A methionine, its flexible, nonpolar side chain projecting from a helix, marked the binding site on the target, an antirestriction protein from Pseudomonas. All structures and binding outcomes described here were computed, and none was measured.

Target sequence: MIIQDQESTPVTSTIVADADRLDFFPTYFGKYFMAGENLLYVHADRFVQNYQRGYWNFYTLSNGGFFAALDTDKEQHVVIADNYCSERMSAEAAGVTLMLFVLGRLLAARIPENESDRFIDLYHKLREFALEHAEAQAILTAID

Starting minibinder: SDDDDDDERRAELREKLEWYVEEAAEVYRDLSKYYGIPFDAEENEEVLIVAEELDVEELALLIDVMAERLAENRAELAALQQ

In silico complex, binder last:
């Protein structure tokens, strides 16, 4: 019996302190942390137009998800030809987009079911944040 | 034609990737001693398994990214050891 549809608490992000940065990728990717981090940079280089390497902020989500984003106020131009995407978005929105792609690529790999289930869960948690984001339309267009 | 060239190029890139994975793991193991992260949390084969899903262009880019990260990690390790 469901008496009333209840709005869940909004998903919030918290920046990871400098002291905790080295633990960030191992925490979420586990033994895939080298693959996960490097794929993030590969996707940034491939999808973000005129991408220049810089400092990345790491974020935890209140629902247990995560993402990373370039520490810049510059608008990011994300182009993904296969999705017919050419979207302009903030560094944060681009970071969410790129991490959703990374998790998707890990799920396409031949990995154990328990790891696949874990990455599916992380994907959905980040997608919950993306759906509530001010730039949700741009993010969702990019990952479609 | 293109399939044969892609296979040969892919094999070359795979060998390079294996080398960078081994080098990165060694440096990361040393870095983790300073930061308290157990080396056993990383497996060398995980990168190679994921790389099987990448095309040749993505593989080449992954190798370039890993080489750059290796250089940065080596510099950080050297600074910590002073």
């Amino acid at each position: 019996m469901i008496i009333q549809d209840q709005e869940s608490t909004p998903v919030t992000s918290t920046i990871v302190a400098d002291a905790d940065r080295l633990d960030f990728f191992p925490t979420y990717f586990g033994k895939y942390f080298m693959a996960g981090e490097n794929l993030l940079y590969v996707h940034a280089d491939r999808f973000v137009q005129n991408y220049q390497r810089g400092y990345w902020n790491f974020y935890t989500l209140s629902n247990g998800g995560f993402f990373a984003a370039l520490d810049t106020d510059k608008e990011q131009h994300v182009v993904i030809a296969d999705n017919y995407c050419s979207e302009r978005m903030s560094a944060e929105a681009a970071g969410v987009t790129l991490m959703l792609f990374v998790l998707g690529r890990l799920l396409a790999a031949r990995i154990p079911e328990n790891e696949s289930d874990r990455f599916i869960d992380l994907y959905h948690k980040l997608r919950e944040f993306a759906l509530e984001h001010a730039e949700a339309q741009a993010i969702l267009t990019a990952i479609d | 034609s293109d399939d044969d060239d892609d296979d040969e190029r892919r094999a070359e890139l795979r060998e390079k990737l294996e080398w960078y994975v081994e080098e990165a793991a060694e440096v990361y193991r040393d870095l983790s001693k300073y930061y308290g992260i157990p080396f056993d949390a990383e497996e060398n084969e995980e990168v190679l398994i994921v790389a099987e899903e990448l095309d040749v262009e993505e593989l080449a880019l992954l190798i370039d990214v890993m080489a750059e990260r290796l250089a940065e990690n080596r510099a950080e390790l050297a600074a910590l050891q002073q």

In the starting model, that methionine, target Met34, met Ala24, Val47 and Met66, one from each helix of the 82-residue binder. The binder's third helix ran along target Asn38, Tyr41 and Val42, and its glutamates paired with target Arg46, Arg53 and Arg105. Each mutant was made from, and compared with, the best design up to that point, termed the incumbent.

## Mutant 1: Glu42

Changing binder Glu42 to Asp left predicted binding about the same. This loop glutamate had only grazed target Met34, and the shorter aspartate made no persistent contact. A salt bridge between binder Asp55 and target Arg46 also disappeared, at no evident cost. The starting design remained the incumbent.

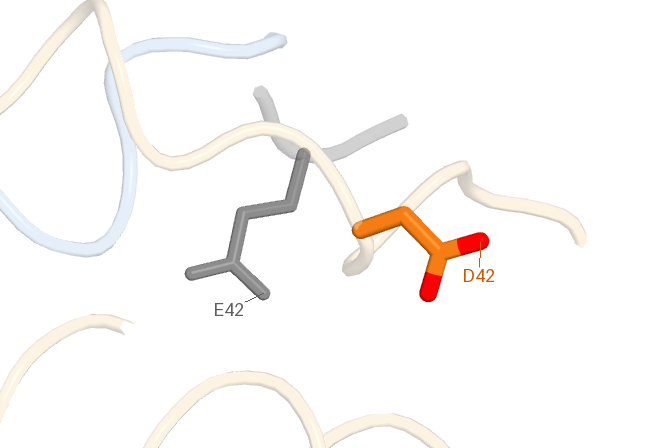
Glu42 to Asp, with the old binder laid onto the new pose, the old side chain gray and the new orange; target residues, blue in other close-ups, were too distant to draw. These views use one predicted model apiece and draw its polar contacts as dashes; some don't hold up in repeat predictions, and the text doesn't count them.

## Mutant 2: Met66

In the binder's third helix, Met66 to Phe gave a predicted gain. Both side chains rested against target Met34 and Asn38, so the rigid phenyl ring may simply have fitted that surface better than the flexible methionine. The gain came although binder Glu46 lost its salt bridge to target Lys31. Phe66 was carried forward.

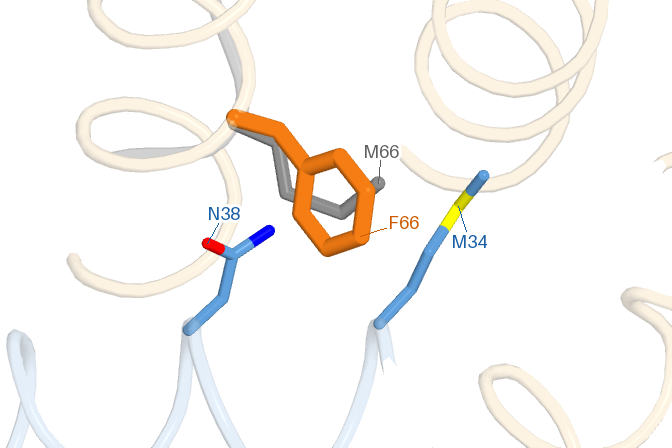
Met66 to Phe, beside target Met34 and Asn38.

## Mutant 3: Ser32 and Glu53

A predicted gain followed the binder changes Ser32 to Ala and Glu53 to Ser. Position 32, in the first helix, only skimmed target Leu22 before and after. In the second helix, Glu53 had lain against target Ala108 and Ala109 and made a backbone hydrogen bond to target Arg105. Serine kept only the Ala109 contact in this model, while binder Leu54 newly reached Arg105. A smaller residue may have let the adjoining loop settle closer, but neither change was tested alone. Both entered the incumbent.

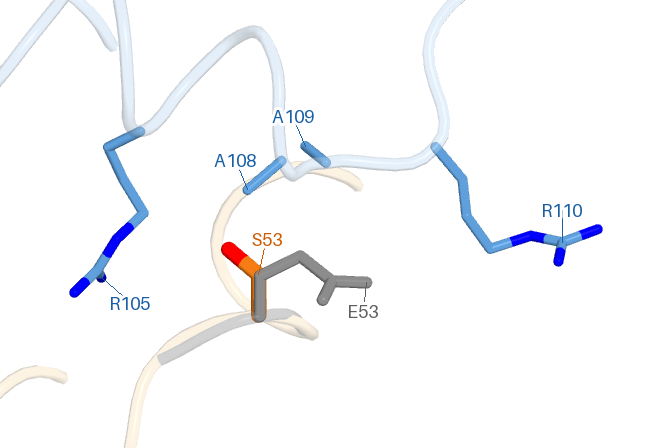
Glu53 to Ser, with target Arg105, Ala108, Ala109 and Arg110.

## Mutant 4: Glu58 and Leu62

Glu58 to Arg and Leu62 to Ser, both in the binder's third helix, caused a large predicted loss. Glu58 had formed a salt bridge with target Arg105, whereas arginine put a positive charge near both target Arg46 and Arg105. Leu62 had covered target Asn38 and Val42; serine hydrogen-bonded to Asn38 but gave up Val42. Binder Leu61 also lost contact with target Arg46. Charge repulsion and lost nonpolar packing were both plausible causes, and neither change was kept.

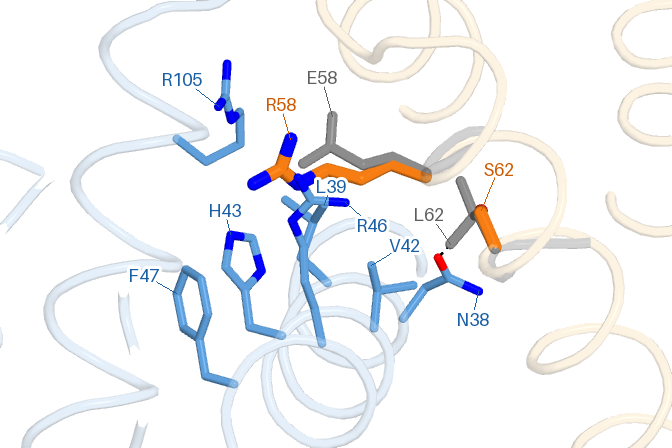
Glu58 to Arg and Leu62 to Ser, among target residues including Asn38, Val42, Arg46 and Arg105.

## Mutant 5: Glu57

Binder Glu57 to Trp made no appreciable difference to predicted binding. The third-helix glutamate had brushed target Arg46, and tryptophan, despite its broad ring, found no lasting partner. Binder Leu54 lost its contact with target Arg105. The incumbent stood.

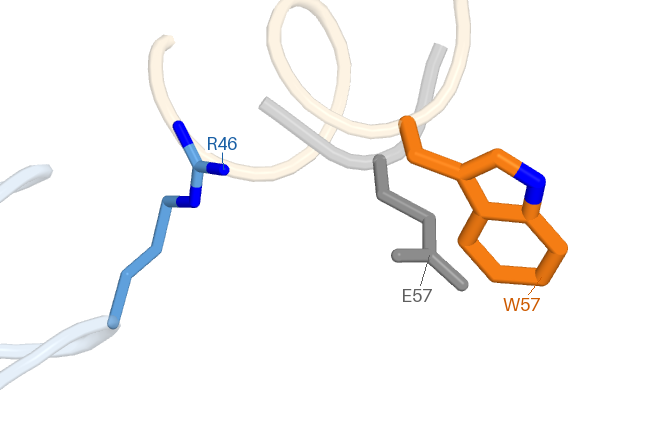
Glu57 to Trp, near target Arg46.

## Mutant 6: Ile37 and Asn44

Combining Ile37 to Arg with Asn44 to Gln in the binder produced a predicted loss. Ile37, in the loop after the first helix, had nestled against target Leu22 and Asp23. Arginine still touched Leu22 and formed a salt bridge with Asp23, while position 44, in the second helix, had no stable contact in either form. An exposed ion pair competes with water and may have been a poor exchange for branched, nonpolar packing, although this mutant did not separate the changes. Both were dropped.

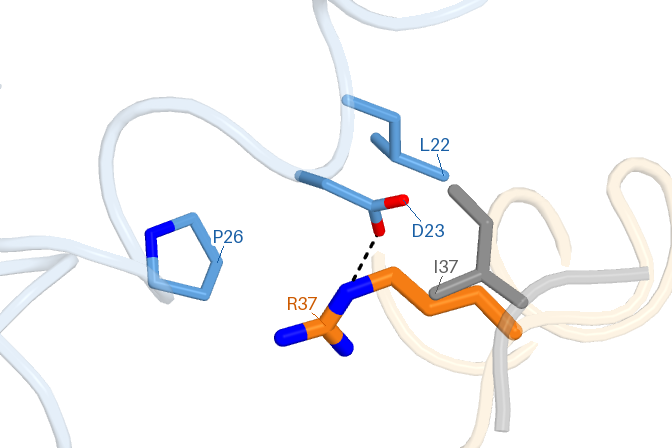
Ile37 to Arg, with target Leu22, Asp23 and Pro26.

## Mutant 7: Tyr28

The change of Tyr28 to Arg, in the binder's first helix, led to a predicted loss. Tyrosine had hydrogen-bonded to the backbone of target Leu22 and lain against both that residue and target Phe33. Arginine preserved the hydrogen bond and the Phe33 contact but not the packing with Leu22, and binder Ile37 parted from target Asp23. The aromatic ring therefore seemed to suit this nonpolar patch better than a flexible, charged chain.

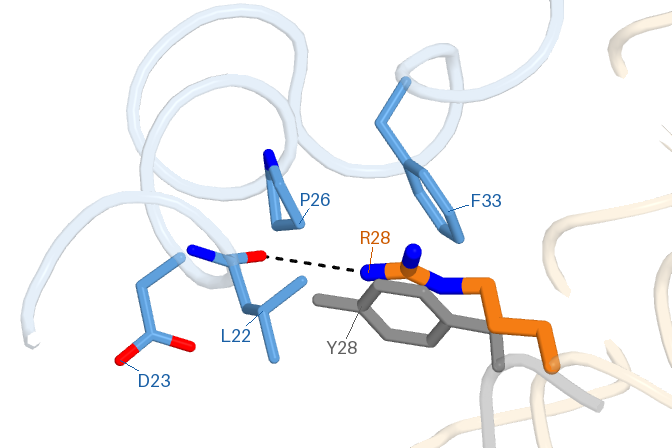
Tyr28 to Arg, with target Leu22, Asp23, Pro26 and Phe33.

## Mutant 8: Val65 and Glu68

Together, Val65 to Ser and Glu68 to Asp in the binder's third helix yielded a predicted gain. Valine had touched target Asn38, Tyr41 and Val42; serine touched only Asn38 but added a hydrogen bond to it. Aspartate stayed against target Arg53 without the former salt bridge. Nearby, binder Arg69 gained packing with target Glu37, and binder Leu61 left target Asp45. Giving Asn38 a polar partner may have outweighed the lost contacts, though the credit could not be assigned to either change. This mutant became the incumbent.

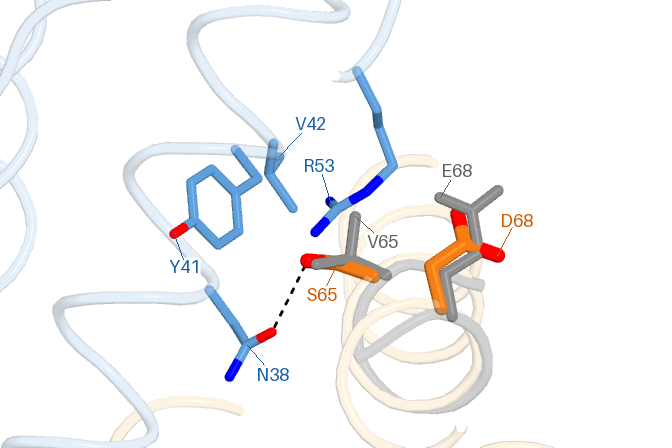
Val65 to Ser and Glu68 to Asp, with target Asn38, Tyr41, Val42 and Arg53.

## Mutant 9: Ile37 and Leu62

A predicted loss resulted when binder Ile37 to Arg was paired with Leu62 to Phe. Arginine retained the packing against target Leu22 and Asp23 and added a salt bridge to the latter. Phenylalanine reached target Ala35 and Leu39 as well as Asn38 and Val42. Binder Tyr28, however, lost its hydrogen bond and packing with target Leu22 and picked up target Met34. The larger side chains may have shifted the binder, so that added local contacts came at a cost elsewhere. Neither change was isolated or kept.

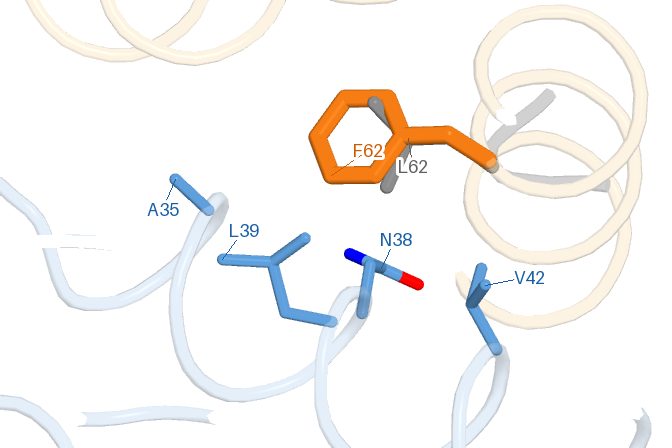
Leu62 to Phe, with target Ala35, Asn38, Leu39 and Val42.

## Mutant 10: Phe39

Predicted binding held level after Phe39 to Leu, in the loop between the binder's first two helices. A glancing contact with target Phe33 gave way to packing against target Pro26. Binder Tyr28 moved its hydrogen bond from the target's Leu22 backbone to its Glu37, and binder Tyr28 and Asn44 both met target Met34. These exchanges apparently balanced, and Phe39 was retained.

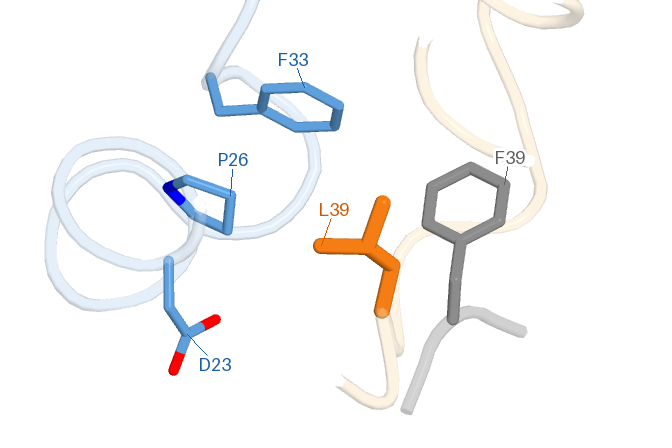
Phe39 to Leu, with target Asp23, Pro26 and Phe33.

## Mutant 11: Asn44

On its own, binder Asn44 to Gln was neutral in the prediction. Glutamine lost the asparagine's marginal contact with target Met34, while binder Ala24, Tyr28 and Phe39 closed on that methionine without evident benefit. The change was not kept, but it pointed to Arg37 as the likelier source of the loss in mutant 6, albeit on a different incumbent.

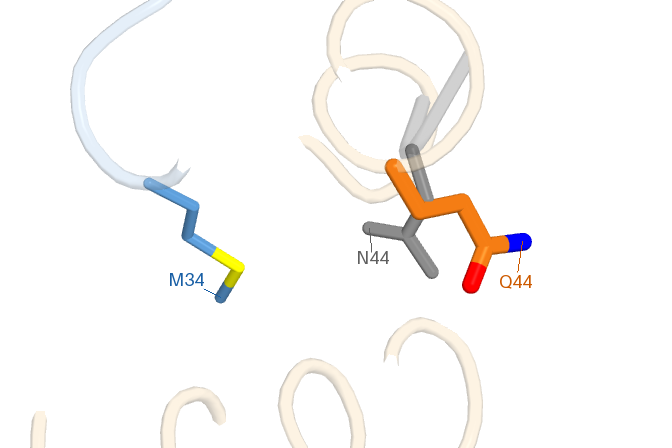
Asn44 to Gln, near target Met34.

## Mutant 12: Glu52 and Phe66

The binder changes Glu52 to Lys and Phe66 to Trp brought a large predicted loss. Glu52, in the second helix, had been just within reach of target Arg110, and lysine made no persistent contact. Tryptophan kept target Met34 and Asn38 and added Ala35, but binder Val47, Leu54 and Glu58 lost their packing with target Met34, Leu39 and Arg46, respectively. The indole may have been too bulky and wedged the surfaces apart, although charge reversal near an arginine could also have contributed. The incumbent was unchanged.

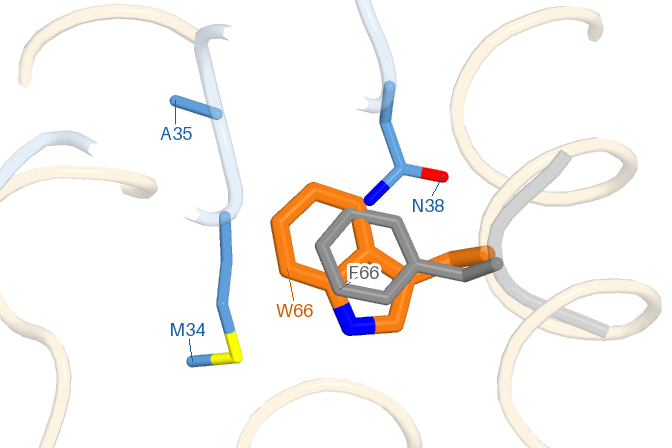
Phe66 to Trp, with target Met34, Ala35 and Asn38.

## Mutant 13: Phe39 and Asn44

Binder Phe39 to Leu plus Asn44 to Gln gave neither a predicted gain nor a loss. The original residues had skimmed target Phe33 and Met34, respectively, and neither replacement held a contact, although binder Ala41 now touched Phe33. As with the single changes, both positions appeared tolerant, and the pair was set aside.

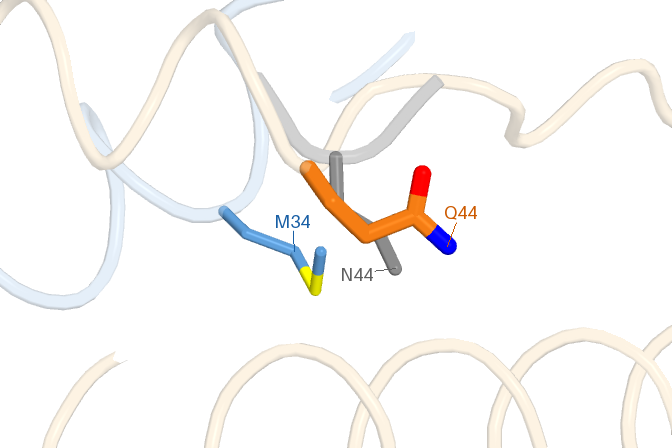
Asn44 to Gln in the double mutant, near target Met34.

## Mutant 14: Leu61

With Leu61 changed to Glu in the binder's third helix, predicted binding stayed much the same. Glutamate preserved the contacts with target Val42 and Arg46 and added a salt bridge to Arg46. Among other shifts, binder Ser53 gained a hydrogen bond to target Arg105, binder Glu58 lost its packing with Arg46, and binder Leu62 traded target Val42 for Leu39. The new ion pair may have been offset by lost packing. Leu61 stayed.

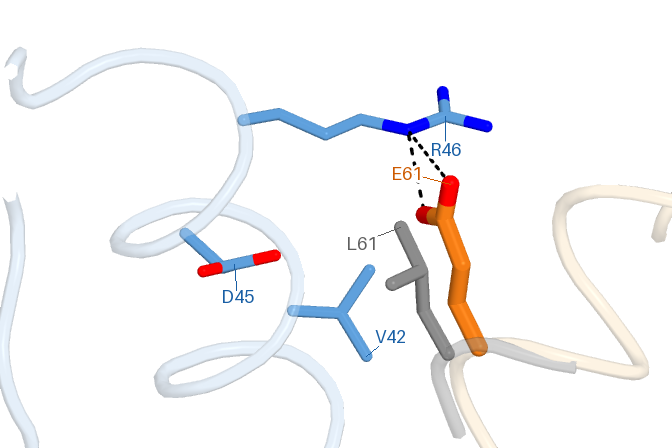
Leu61 to Glu, with target Val42, Asp45 and Arg46.

## Mutant 15: Arg69

Binder Arg69 to Ser was predicted to bind about as well as the incumbent. The third-helix arginine had lain against target Glu37 in a salt bridge, whereas serine hydrogen-bonded to target Asn38 and Arg53. One set of polar contacts seemingly substituted for another, and the change was not adopted.

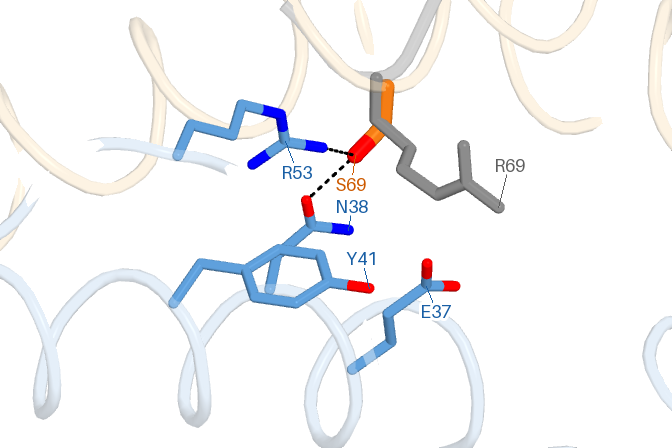
Arg69 to Ser, with target Glu37, Asn38, Tyr41 and Arg53.

## Mutant 16: Lys16

Reversing a charge in the binder's first helix, Lys16 to Glu, had no clear predicted effect. Neither side chain engaged the target steadily, which probably explained the indifference. The incumbent was retained.

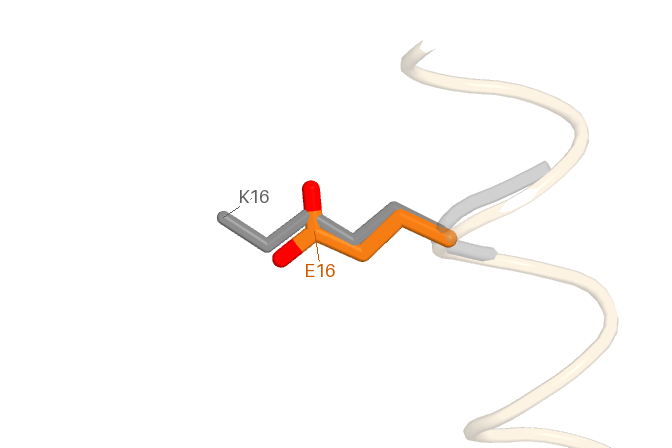
Lys16 to Glu, with no target residue near enough to draw.

## The resulting design

The best design was mutant 8, which carried Ser32 to Ala, Glu53 to Ser, Val65 to Ser, Met66 to Phe and Glu68 to Asp. It showed a large predicted gain over the start, and its interface was modelled with confidence.

Final sequence: SDDDDDDERRAELREKLEWYVEEAAEVYRDLAKYYGIPFDAEENEEVLIVAESLDVEELALLIDSFADRLAENRAELAALQQ

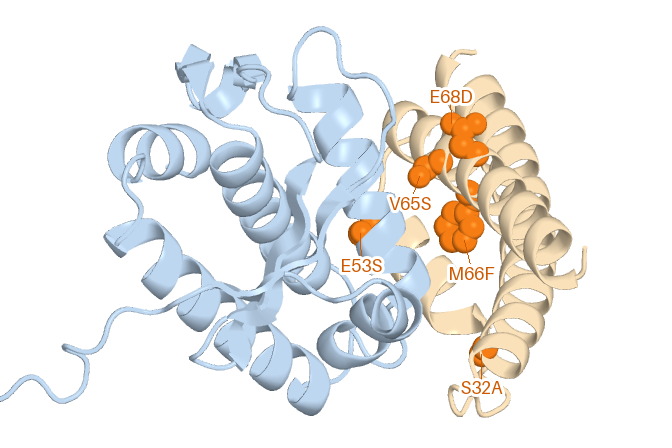
The final complex, with the target pale blue, the binder pale orange and side chains differing from the start as orange spheres.

The predictions favored a nonpolar center of well-matched size, with binder Phe66 and Val47 on target Met34, binder Val50 on target Tyr32, Ala35 and Leu106, and binder Leu62 on target Asn38 and Val42. At target Leu22, they favored the binder's aromatic Tyr28 and branched Ile37. Small serines at binder positions 53 and 65, the latter hydrogen-bonded to target Asn38, were each favored as part of a pair of changes. Acidic binder residues faced the target's arginines, Glu58 at Arg46 and Arg105, and Asp68 and Glu72 at Arg53.

The changes tried at binder positions 16, 39, 42, 44, 57, 61 and 69 offered no predicted benefit. The predictions disfavored arginine at binder position 28 and, on the evidence of paired changes only, arginine at 37 or 58, lysine at 52, serine or phenylalanine at 62, and tryptophan at 66.